Designing a minibinder against a Pseudomonas CdiI domain protein

A glycine set in a helix is the most distinctive residue of this site: having no side chain, it leaves the target's backbone open to approach. Aromatic and aliphatic residues lie nearby, with charged ones farther out. The target is a CdiI immunity protein domain-containing protein from Pseudomonas, possibly just one domain of it.

Target sequence: MKRNPEYFVLRGLLFLFDIENTRDDEREKTIVSKNVNDKEELTELFEVLMRPEFLSYTEPERQWCIDTLKYYLEVGDDFDAVFKKITTYFDEDVADQRQFMQVLLECLVKYQLEVSKD

The starting binder is a helical protein of 92 residues: SSKEKVEKLAKEVEEGVEELKELIKGLSPEEFIEVIEDAGVGQSPILKVEKLLQGEEVELTEEELEDLVIALRKLKDEARKKIKEVEKEEGQ

Computed backbone of the complex, before any changes:
């Protein structure tokens, strides 16, 4: 499969927070405990839930996720196409979708750099 | 037993992958991307399905197998819908 930037990559990353992802009550409790509109709390949420999943990917797979986020942020996307298709456990709606994705990008780049130091 | 459950899930995943292969033979790459978009599946299962469709061996935990069964069901359902849409347009 060609590894172009696609919306499904972003929706797929956010599936961690989707109400259809009902496997684990502890995951739900963690998600509702964080204010996703506070950068520090959002970063903590990604560290707990996103980081383990992301690090299980291969390096090219991780880069695909990063490149997808970079692409849509650079072209000025508002991410409505992504957020309108998901229903999350978040206690509050995401107020600034671009800021949310910017924080996500910053986190994934950090995790990638940390694993590359090995 | 836990071993029997894993073996059953692995068989379901294998059968699901073979069925998905047959369904997507009639779809363009762009149409398959639309199937993925519409299915609403997690990125981890998407990456594993891609490998399995290419015949790669993938080590899978019980939890990952459970996720794959669900993801494959969603993908097959959307693929069947896409095939019907394509057939309807071509039959005109």
């Amino acid at each position: 499969m060609k590894r172009n930037p696609e919306y499904f990559v972003l929706r797929g990353l956010l599936f961690l927070f989707d109400i259809e992802n009902t496997r684990d009550d502890e995951r739900e409790k963690t998600i509702v405990s964080k204010n996703v509109n506070d950068k520090e709390e959002l970063t903590e949420l990604f560290e707990v839930l996103m980081r383990p999943e992301f690090l299980s990917y291969t390096e090219p797979e991780r880069q695909w996720c990063i490149d997808t986020l970079k692409y849509y942020l650079e072209v000025g996307d508002d991410f409505d196409a992504v957020f309108k298709k998901i229903t999350t456990y978040f206690d509050e709606d995401v107020a600034d979708q671009r800021q949310f994705m910017q924080v996500l990008l910053e986190c994934l780049v950090k995790y990638q750099l940390e694993v590359s130091k090995d | 037993s836990s071993k029997e459950k894993v073996e059953k899930l692995a068989k379901e995943v294998e059968e699901g992958v073979e069925e998905l292969k047959e369904l997507i033979k009639g779809l363009s790459p762009e149409e398959f991307i639309e199937v993925i978009e519409d299915a609403g599946v997690g990125q981890s299962p998407i990456l594993k399905v891609e490998k399995l469709l290419q015949g790669e061996e993938v080590e899978l935990t019980e939890e990952e197998l459970e996720d794959l069964v669900i993801a494959l069901r969603k993908l097959k359902d959307e693929a069947r819908k896409k095939i019907k849409e394509v057939e309807k347009e071509e039959g005109q």

Every structure and outcome here comes from a computer model, and none from measurement. The glycine is target G12. Binder helix 2 lies against target F8, helix 3 runs past target G12, Y57 and W64, and helix 4 pairs charges with target E20 and R23. Each mutant is built on the best design so far, called the template, and compared with it. Substitutions are always in the binder.

1. The first mutant combines I36W, Q43K and L47M. I36 rests on target M1 and F8, and L47 on target Y57, E61 and W64. Q43 contacts target V9, G12, L13 and Y57, with a backbone hydrogen bond to that glycine. Computed binding goes down sharply, and the template stays. No reliable complex emerges, so there are no new contacts to read. Added bulk or a charge among hydrophobic residues could be responsible.

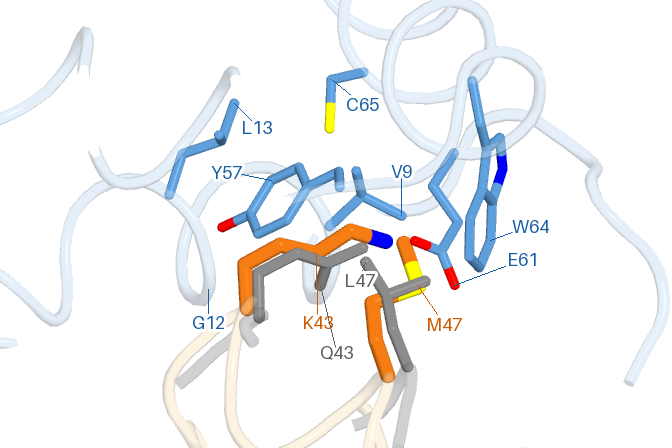
Q43K and L47M, with old side chains gray, new ones orange, and target residues including G12, Y57 and W64 blue. Only one of the repeated predictions is pictured each time, with dashes for its possible hydrogen bonds; the discussion ignores those that don't recur across predictions.

2. L47F replaces the leucine lying on target Y57, E61 and W64, while I70K changes a helix 4 residue with no stable target contact. The pair sends computed binding far down. Again the model cannot place the binder with confidence, and neither substitution can be singled out.

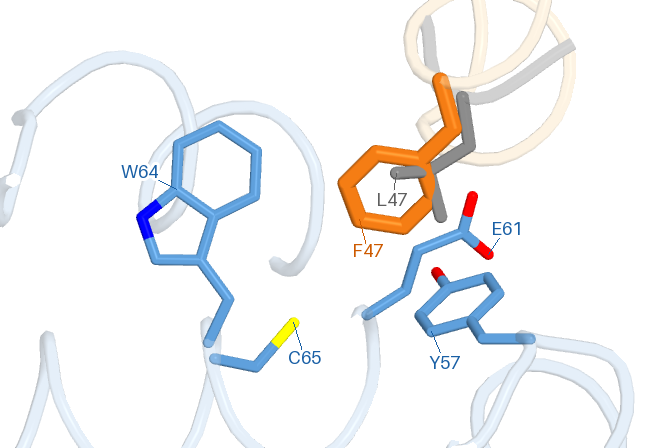
L47F beside target Y57, E61, W64 and C65.

3. Next come E37D, Q43M and I83V. E37 contacts target Y7, F8 and R11 but sits near the like charge of target E6. Q43 lies over target G12, and I83 makes no lasting contact. Computed binding goes up, and this mutant becomes the template. D37 forms a salt bridge with target R11 and is no longer close to E6. M43 keeps the glutamine's contacts and adds target W64 and C65. Better charge pairing and fuller hydrophobic packing may both contribute.

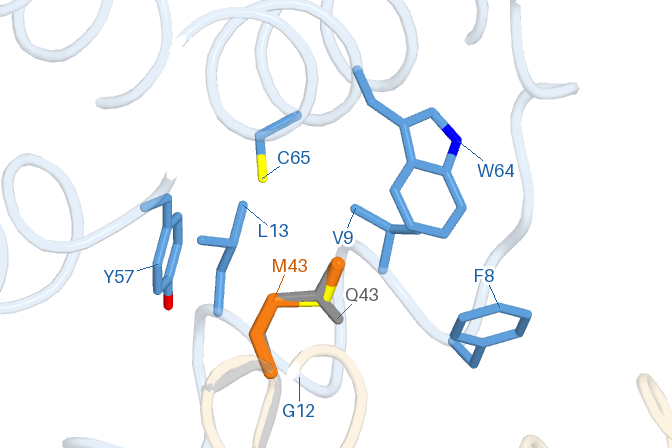
Q43M among target V9, G12, L13, Y57, W64 and C65.

4. G42S alters a loop glycine that grazes target G12 and F15, and M43L alters the methionine reaching target W64 and C65. There is a large drop in computed binding. S42 settles against target F15, while L43 loses both W64 and C65. Leucine is hydrophobic too, but its shorter, branched chain probably lacks the reach, and serine may restrict the loop.

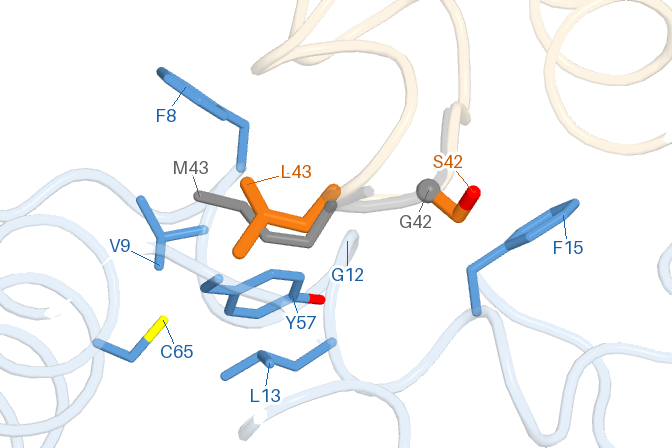
M43L and G42S near target G12, F15, Y57 and C65.

5. S44E and E63S are tried together. S44 only brushes target E53 and Y57, and E63 rests on target R23. Computed binding goes down. E44 now presses against target E53, where two carboxylates would be expected to repel. S63 keeps little contact with target R23, and binder M43 slips off target C65.

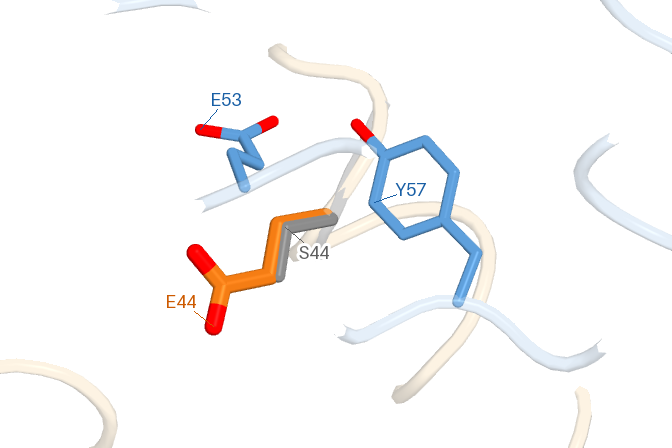
S44E beside target E53 and Y57.

6. E50P removes a salt bridge to target R3, and I70G removes a side chain with no regular partner on the target. Computed binding holds about level, so the template is retained. P50 lies on target M1, and binder I46 picks up target W64. The salt bridge appears replaceable, even though proline and glycine usually suit helices poorly.

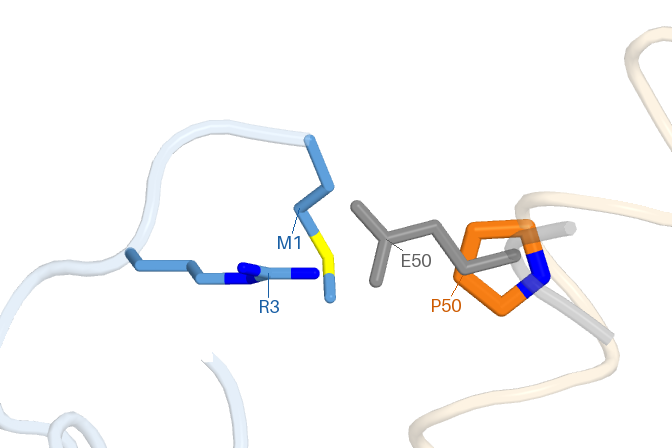
E50P with target M1 and R3.

7. M43Q restores the glutamine over target G12, while E50I and D67F replace the salt bridge partners of target R3 and R23. Down goes computed binding, by a wide margin. Q43 hydrogen bonds to the backbone of target V9 but misses W64 and C65. I50 touches target M1, and F67 touches target R23. These contacts presumably fail to repay the lost packing and charge pairs.

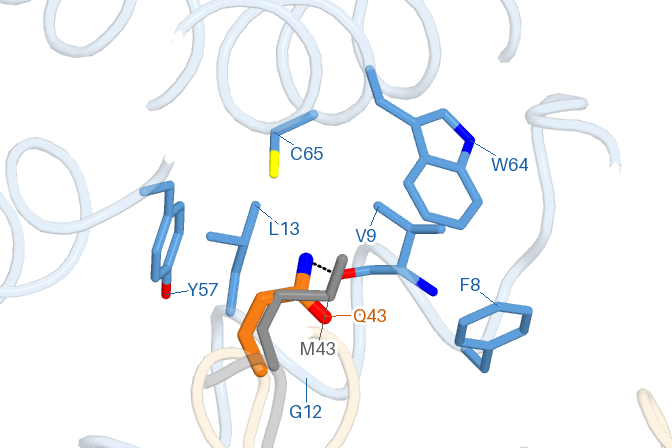
M43Q among target V9, G12, Y57, W64 and C65.

8. This mutant carries D38N, G42S and E66I. D38 lightly touches target K85, G42 skims target G12 and F15, and E66 forms a salt bridge with target R23. Computed binding goes down steeply. N38 remains marginal, S42 meets target F15, and I66 loses contact. With M43 intact this time, suspicion falls on the serine, although removing two negative charges near basic residues could also matter.

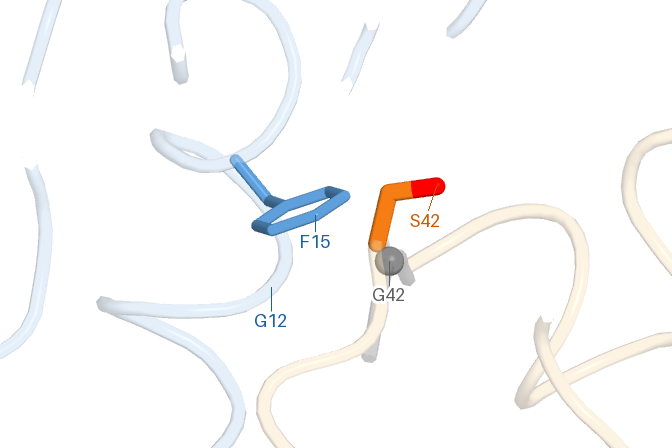
G42S next to target G12 and F15.

9. G42H changes the same loop glycine, I46L a residue lying on target F8, and K51Y the salt bridge partner of target E61. The result is much lower computed binding. H42 leans on target F15, L46 keeps target F8, and Y51 offers target E61 a neutral hydrogen bond. Binder M43 loses target W64 and C65, perhaps because the histidine shifts the start of helix 3.

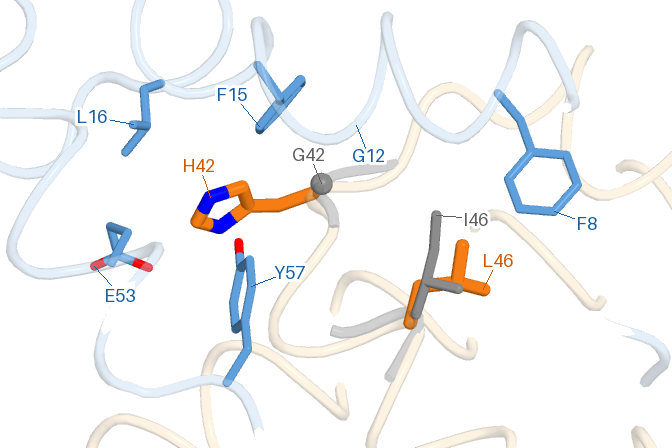
G42H and I46L near target F8, G12 and F15.

10. I36W, L47Y and K74R enlarge three residues: I36 on target F8, L47 on target Y57, E61 and W64, and K74, which pairs with target E20. Computed binding goes a long way down. Yet all those contacts survive, and Y47 adds a hydrogen bond to the backbone of target E61. The contacts do not explain this loss.

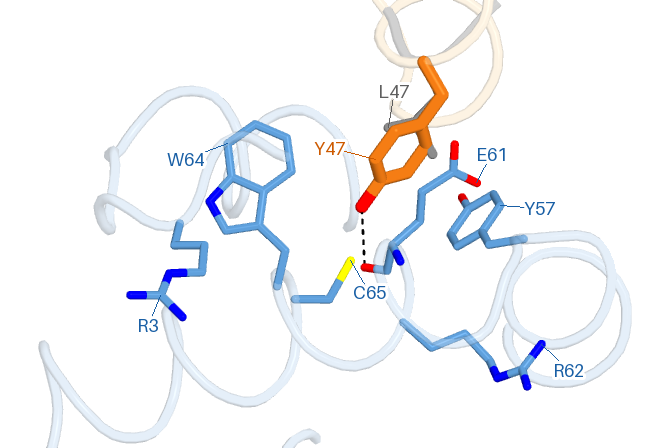
L47Y with target Y57, E61, W64 and their neighbors.

11. L47F returns, now with I24V and I33V. L47 lies on target Y57, E61 and W64, I33 on target E6 and F8, and I24 has no consistent contact. Computed binding is essentially unchanged, and the template stands. V33 keeps its partners, F47 adds target C65, and binder S44 hydrogen bonds to target E53 and Y57. Meanwhile binder M43 trades target Y57, W64 and C65 for F8, so gains may offset losses. Phenylalanine can fit here, which suggests that mutant 2 suffered from I70K or from its different template.

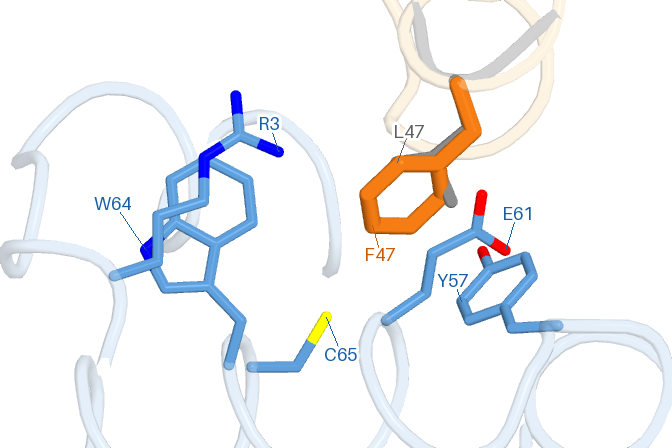
L47F beside target Y57, E61, W64 and C65.

12. I36Y, M43H and L47Y put rings in place of the side chains covering target F8, G12, Y57 and W64. For this combination, computed binding goes down heavily. The model finds no dependable arrangement of the two proteins. Three rigid, partly polar groups may be too much for this surface.

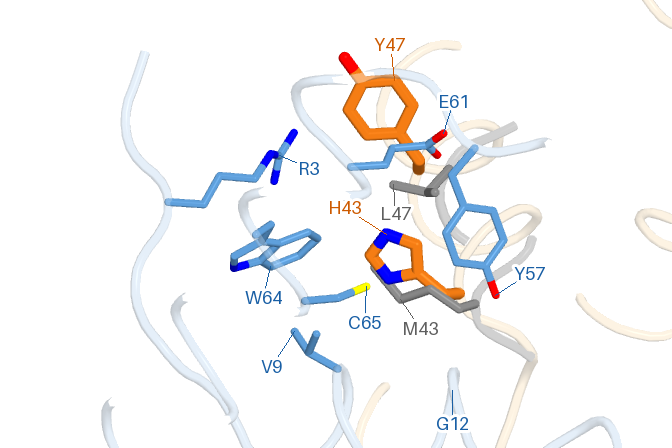
M43H and L47Y near target G12, Y57, E61 and W64.

13. G40A, L47Y and K74Q follow. G40 grazes target F15, L47 contacts target Y57, E61 and W64, and K74 pairs with target E20. Computed binding moves down. A40 makes only faint contacts, Y47 again bonds to the backbone of target E61, and Q74 loses its partner. The missing salt bridge is a plausible cost, though every tyrosine at position 47 has also come with a decline.

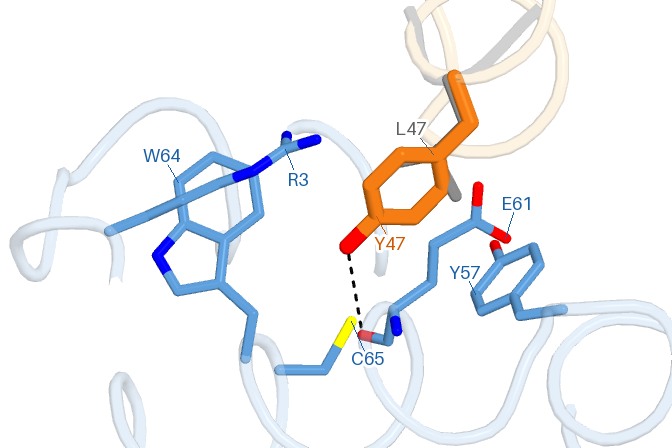
L47Y against target Y57, E61 and W64.

14. G42P replaces the glycine near target F15, while K51R and E66D conserve the charges facing target E61 and R23. This mutant brings computed binding down. P42 contacts target F15 and R51 keeps its salt bridge, but the shorter D66 hardly reaches target R23. Binder M43 also loses target C65. A stiffer loop or weaker charge pairing could account for the decline.

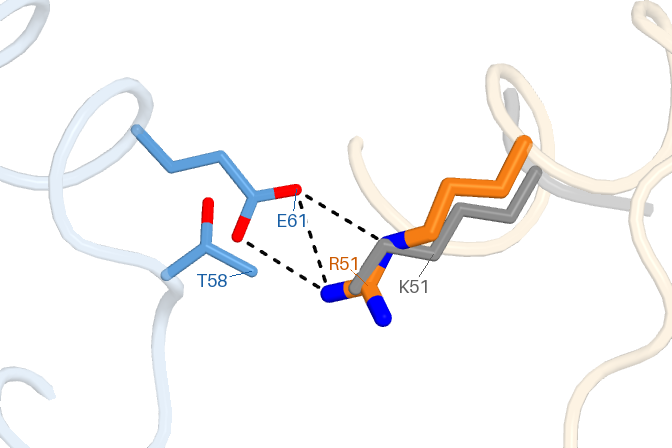
K51R with target T58 and E61.

15. G42K, L47I and I70V alter the glycine by target F15, the leucine on target Y57, E61 and W64, and a residue without steady contact. A large fall in computed binding follows. K42 contacts target F15 and hydrogen bonds to target N21, but brings its positive charge near target R23. I47 loses target W64. Repulsion and thinner packing are both likely costs.

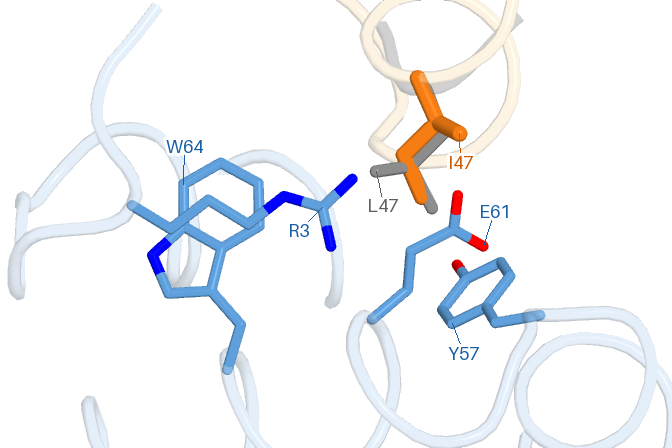
L47I near target Y57, E61 and W64.

16. D37E joins G42S and M43L. D37 pairs with target R11, G42 brushes target G12 and F15, and M43 extends to target W64 and C65. Computed binding ends far below the template's. E37 loses the salt bridge and approaches target E6, while S42 and L43 behave as in mutant 4. That pair already caused a large fall, so little can be concluded about D37E itself.

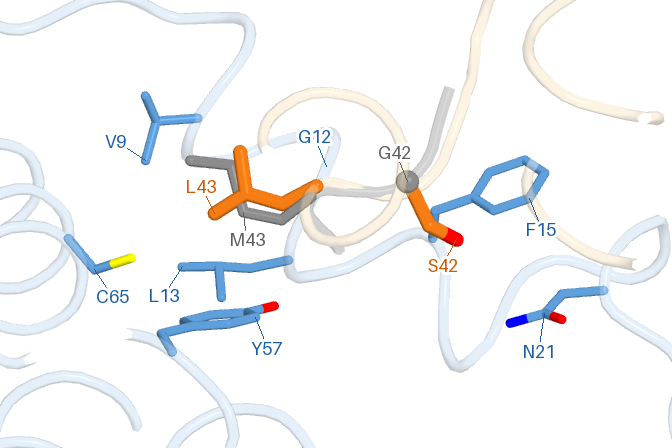
M43L and G42S among target G12, F15, Y57 and C65.

17. G40L and V41A change loop residues that just touch target F15, and L47I changes the leucine reaching target W64. Computed binding goes down. L40 finds target K85 and A41 stays marginal, while I47 again misses target W64. Isoleucine branches close to the backbone, which may leave it poorly shaped to cover the tryptophan.

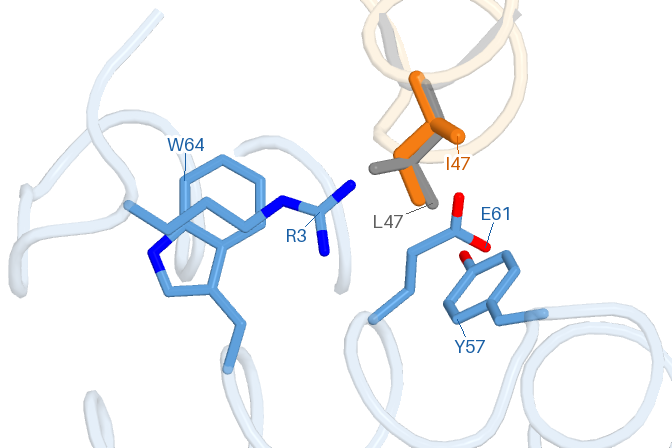
L47I with target R3, Y57, E61 and W64.

18. E34K reverses the charge of a residue with no stable target contact, and E50D shortens the partner of target R3. Computed binding goes up, making this the new template. D50 gives up the salt bridge to lie on target M1 and hydrogen bond to its backbone, and binder I36 regains M1 too. A closer fit at the target's N-terminus may help. K34 makes no steady contact, but a longer-range electrostatic effect cannot be excluded.

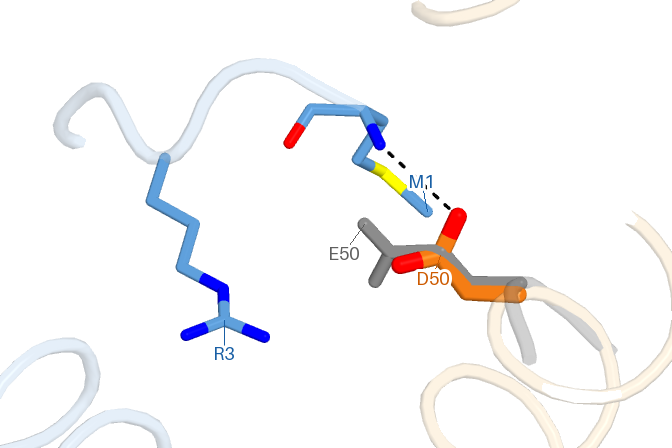
E50D beside target M1 and R3.

Mutant 18 is the best design overall, carrying E34K, E37D, Q43M, E50D and I83V. Its computed binding is far above the start's, and its interface is modelled with confidence.

Final sequence: SSKEKVEKLAKEVEEGVEELKELIKGLSPEEFIKVIDDAGVGMSPILKVDKLLQGEEVELTEEELEDLVIALRKLKDEARKKVKEVEKEEGQ

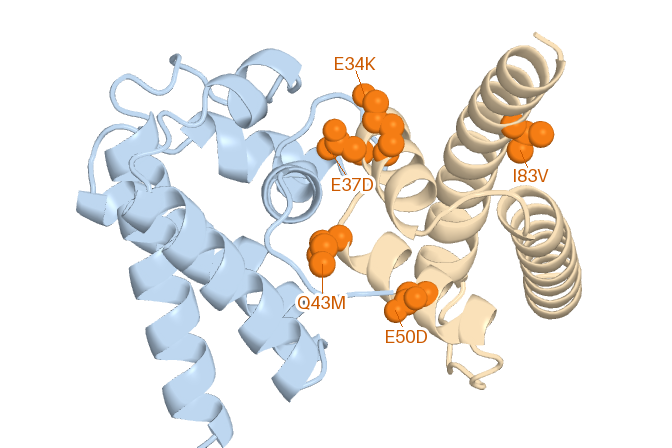
The final complex, with the target pale blue, the binder pale orange, and side chains that differ from the start as orange spheres.

What does this target want? The predictions favor a hydrophobic center, although no substitution is tested alone. Binder position 43 suits a long, flexible, nonpolar side chain: methionine reaches target W64 and C65 while its backbone bonds to target G12. Leucine at 47 covers target Y57, E61 and W64, with phenylalanine tolerated in one setting. Isoleucines at 33, 36 and 46 surround target F8.

Around that center, the predictions favor aspartate at binder 37 for target R11 and at 50 for target M1, with K51, D67 and K74 facing target E61, R23 and E20. They also favor keeping glycine at binder 42, since every replacement accompanies lower computed binding despite closer contact with target F15. They argue against large aromatics at 36, polar or branched residues at 43, tyrosine or isoleucine at 47, and like charges next to target E53 or R23.